The target is the hydrogenase 3 maturation protease of Escherichia coli O157:H7.

Target sequence: TDVLLCVGNSMMGDDGAGPLLAEKCAAAPKGNWVVIDGGSAPENDIVAIRELRPTRLLIVDATDMGLNPGEIRIIDPDDIAEMFMMTTHNMPLNYLIDQLKEDIGEVIFLGIQPDIVGFYYPMTQPIKDAVETVYQRLEGWEGNGGFAQLAVEEE

Starting minibinder: SEFLKGLDPGNPRDIEEFLDMFLAYVRRRAREEGIPESIVEQLWMKMAMMATALLLNGVRPEETYRYSKKKFIKVARKKWRRRQ

All structures here come from models, and their effects on binding are computed rather than measured.

What happens when the binder has asparagine in place of Lys46, isoleucine in place of Ala53 and tyrosine in place of Glu63?

Prediction: This candidate scores below the starting design, which remains the template. Ile53 adds contacts with target Phe84 and Met86, but the shorter Asn46 stops resting against target Glu82 and Met85. Tyr63 trades a hydrogen bond to target Tyr95 for one to Gln99, and binder Val59 loses its contacts. The losses may outweigh the gains.

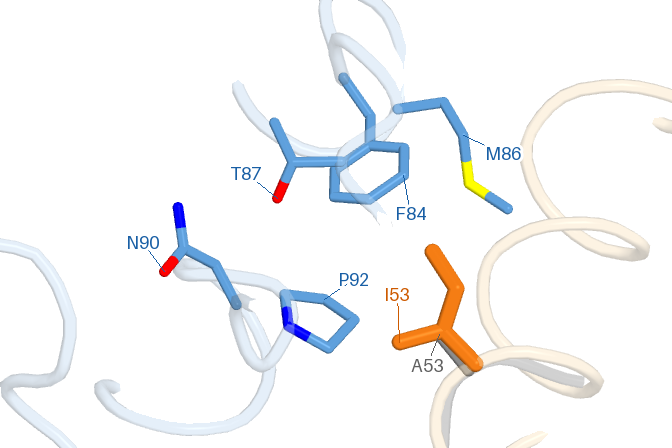
Isoleucine (orange) in place of Ala53 (gray), with target residues in blue, including Phe84, Met86 and Pro92. The close-ups each come from a single predicted structure, whose polar contacts are dashed; only those that persist from model to model count as bonds in the text.

How about glycine in place of Met49 and serine in place of Lys74?

Prediction: The pair is predicted to improve binding and enters the template. Glycine gives up methionine's contacts with target Met85 and Met86, while serine replaces a salt bridge to target Asp78 with a hydrogen bond. These reduced contacts do not explain the gain.

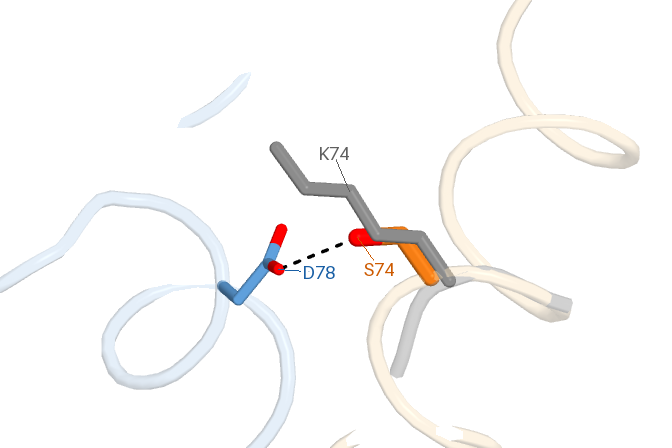
Serine in place of Lys74, with target Asp78.

What does isoleucine in place of Gly49 do, alongside asparagine in place of both Val75 and Lys78?

Prediction: Affinity is expected to fall. Ile49 reaches target Met86 and Thr87, but Asn78 loses the salt bridges to target Asp76 and Asp79, and Asn75 only grazes target Asp78. Removing a positive charge beside this acidic patch is a plausible cost.

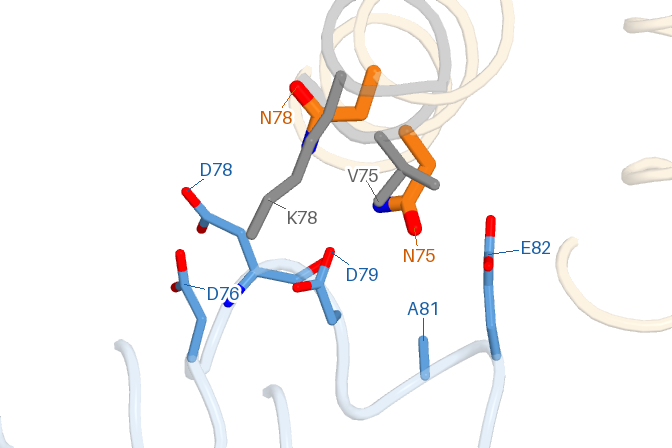
Asparagine in place of Val75 and Lys78, with target Asp76, Asp78, Asp79 and Glu82.

What about leucine in place of Ala53 and tyrosine in place of Lys71?

Prediction: The candidate scores level with the template and is set aside. Leucine spreads across the target loop from Met86 to Thr88. Tyrosine exchanges salt bridges to target Asp78 and Asp98 for hydrogen bonds to the backbone of target Pro77, Asp78 and Ala81, so gains and losses may cancel.

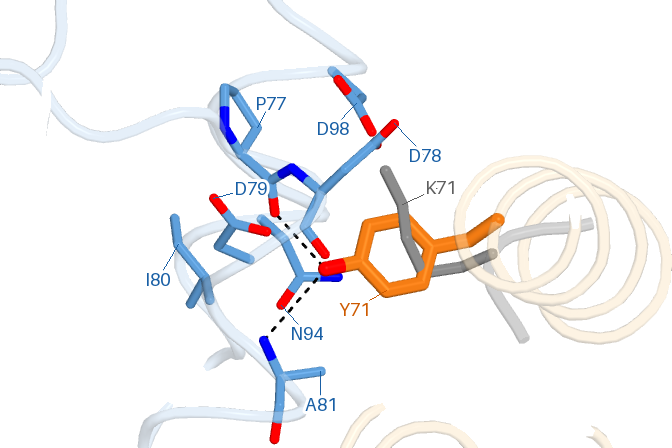
Tyrosine in place of Lys71, with target Pro77, Asp78, Ala81 and Asp98.

What follows from arginine in place of Glu17 and lysine in place of Ser74?

Prediction: The pair is predicted to be harmless but no help, and the template stands. Arg17 makes no lasting contact, while Lys74 recovers its salt bridge to target Asp78. That bridge appears dispensable, which hints that the earlier gain owed more to Gly49.

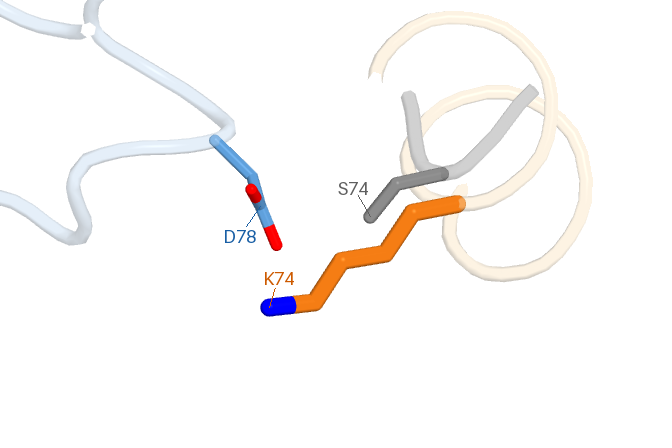
Lysine in place of Ser74, with target Asp78.

How does the binder fare with lysine in place of Gln42, glutamate in place of Met45 and serine in place of Arg60?

Prediction: These mutations are computed to be favorable together, and all are kept. None of the old residues holds a stable contact, and among the new ones only Lys42 brushes the target, at Glu155. Attraction to the target's acidic tail may contribute, though so light a contact explains little.

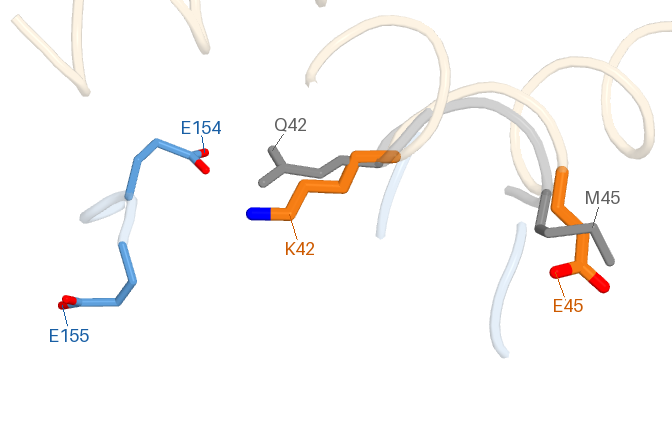
Lysine in place of Gln42 and glutamate in place of Met45, with target Glu154 and Glu155.

What happens with serine in place of Tyr67 and asparagine in place of Val75?

Prediction: The candidate scores far below the template, and the model cannot place it reliably on the target. Tyr67 had lain against target Tyr95 and hydrogen-bonded to Asn94 and Asp98, while Val75 had rested on target Asp78. Serine is probably too short to do the ring's work, although Asn75, present in an earlier losing candidate, may share the blame.

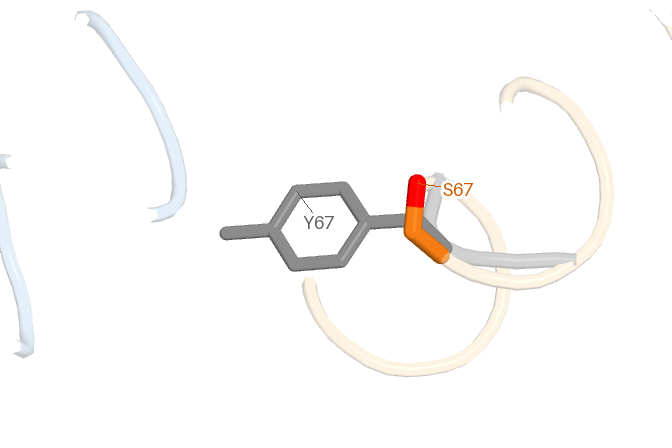
Serine in place of Tyr67, with the old binder laid onto the new pose and no target residue close enough to draw.

And arginine in place of Lys5, with lysine in place of Arg29?

Prediction: Binding is expected to stay about the same, and neither is kept. Both mutations preserve charge at positions that do not engage the target.

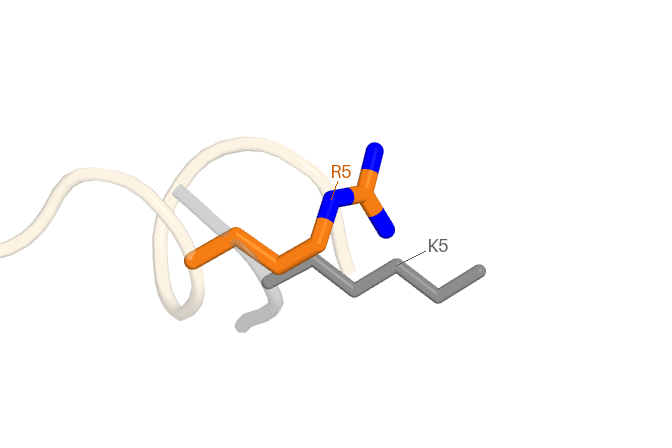
Arginine in place of Lys5, with no target residue nearby.

What comes of glutamate in place of Asp20, proline in place of Ala24 and glutamate in place of Arg27?

Prediction: The set is computed to be neutral, leaving the template unchanged. All three sit in the binder's second helix, off the interface. Binder Leu56 and Asn57 pick up contacts with target Thr88, without evident benefit.

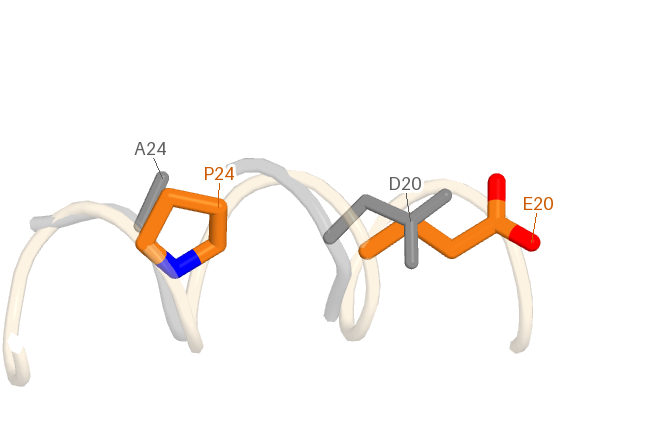
Glutamate in place of Asp20 and proline in place of Ala24, with no target residue nearby.

How about tryptophan in place of Gly49 and leucine in place of Lys71?

Prediction: This pair is predicted to impair binding. Tryptophan covers target Met86, Thr87 and Thr88, but leucine cannot form lysine's salt bridges to target Asp78 and Asp98. Unlike the tyrosine tried there, its side chain offers no hydrogen bonds in exchange, which may leave those surroundings short of polar partners. Bulk at position 49 could also be costly.

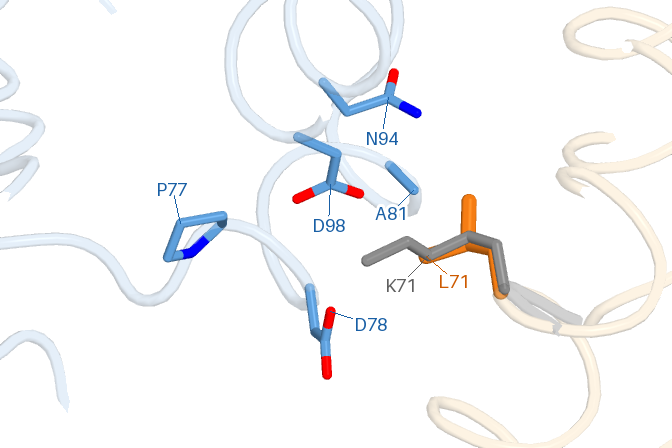
Leucine in place of Lys71, with target Asp78, Ala81 and Asp98.

What comes of serine in place of Glu2, proline in place of Ala24 and glutamate in place of Arg27?

Prediction: The candidate scores slightly above the template and replaces it. None of these positions contacts the target steadily, before or after. Binder Arg83 now meets target Glu154, and binder Leu56 and Asn57 again engage target Thr88. The Thr88 contacts also appeared in the neutral candidate carrying Pro24 and Glu27, so the small gain has no clear explanation.

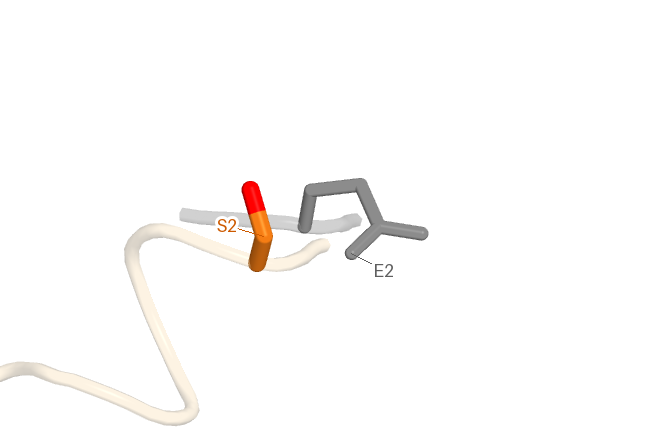
Serine in place of Glu2, with no target residue nearby.

What do serine in place of Asn57 and leucine in place of Arg66 do?

Prediction: Little change in affinity is expected, and the template stays. Serine still lies against target Asn90 and Met91 but loses the hydrogen bonds to the backbone of Thr88 and Asn90, suggesting that they are not essential. Leu66 gives up only glancing contact with target Gln99 and Glu102.

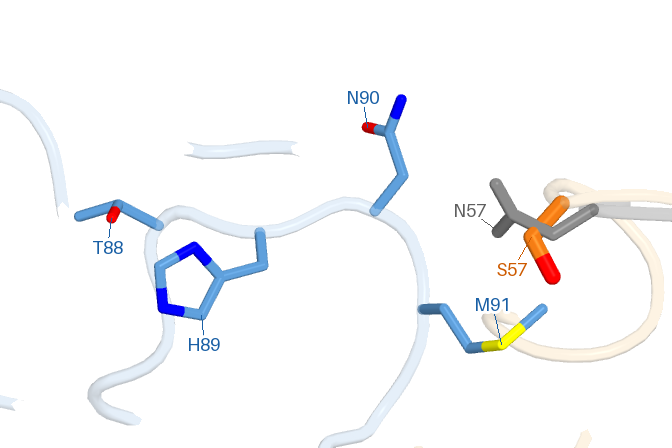
Serine in place of Asn57, with target Thr88, His89, Asn90 and Met91.

What about arginine in place of Lys5, threonine in place of Glu45 and proline in place of Ser60?

Prediction: The combination is predicted to be harmful. Thr45 just reaches target Phe84, while the other two stay off the interface. Binder Leu56 and Asn57 let go of target Thr88, and binder Val59 leaves target Met91. Proline may reshape the binder loop beside these residues, but it is not tested alone.

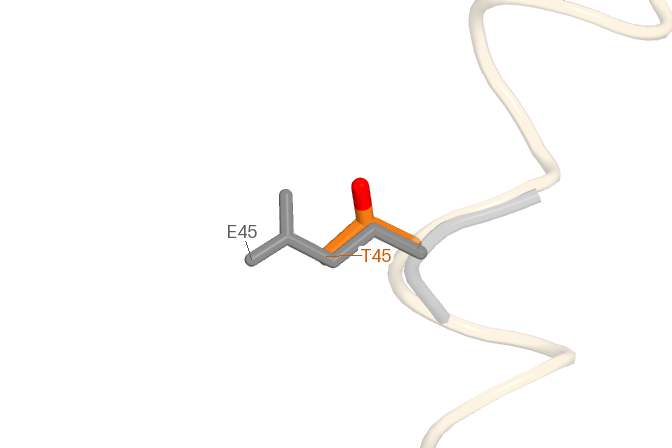
Threonine in place of Glu45, with no target residue close enough to draw.

How does the binder fare with arginine in place of both Lys46 and Lys79, plus isoleucine in place of Met50?

Prediction: These mutations are expected to reduce affinity. Arg46 touches more of the target, from Ala81 to Met85, but Ile50 exchanges target Met85 for Ala81, and Arg79 keeps the salt bridge to target Glu82 while losing the one to Glu154. Side-chain shape seems to matter even when charge and hydrophobic character are preserved.

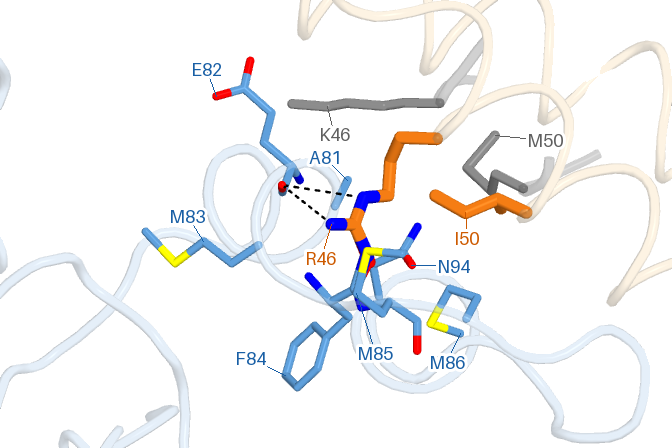
Arginine in place of Lys46 and isoleucine in place of Met50, with target Ala81 through Met86.

What happens with proline in place of Lys46, methionine in place of Gly49 and alanine in place of Ser60?

Prediction: The set is computed to be unfavorable. Met49 settles against target Phe84 and Met85, and Ala60 stays off the interface. Pro46 loses lysine's hydrogen bond to the backbone of target Glu82 and may distort the binder's third helix, where Leu43, Leu56 and Asn57 also lose contacts.

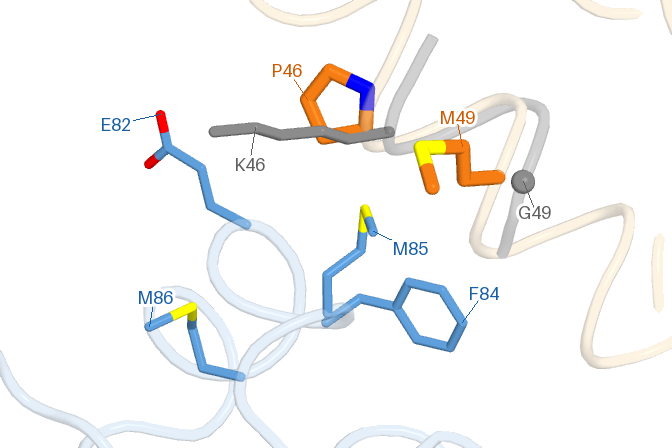
Proline in place of Lys46 and methionine in place of Gly49, with target Glu82, Phe84, Met85 and Met86.

The best design carries forward Ser2, Pro24, Glu27, Lys42, Glu45, Gly49, Ser60 and Ser74. It scores far above the start, and its interface is modelled with confidence.

Final sequence: SSFLKGLDPGNPRDIEEFLDMFLPYVERRAREEGIPESIVEKLWEKMAGMATALLLNGVSPEETYRYSKKKFISVARKKWRRRQ

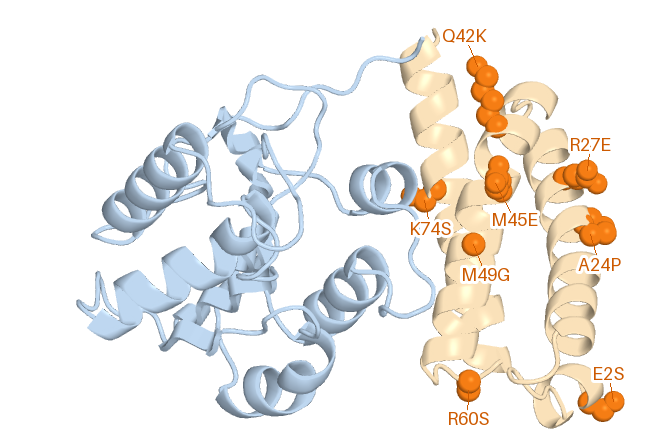
The final complex, with the target in pale blue, the binder in pale orange and the mutated side chains as orange spheres.

The predictions favor a binder that meets this target's acidic surface with positive charge. Binder Lys71 pairs with target Asp78 and Asp98, Lys78 with target Asp76 and Asp79, Lys79 with target Glu82 and Glu154, and Lys42 with target Glu155. At binder position 74, serine appears sufficient.

Alongside these charges, the binder's nonpolar Met50, Ala53, Leu54 and Val59 cover target Met85, Met91, Pro92 and Tyr95. Binder Tyr67 supplies both an aromatic ring and hydrogen bonds, and looks especially worth keeping.

The predictions also favor lysine at binder position 46 and glycine at 49, since every candidate replacing either scores lower. They argue against proline at 46 or 60, and against giving up the salt bridges at 71 or 78 without polar contacts in return. Because the mutations always come in groups, each of these preferences remains an inference.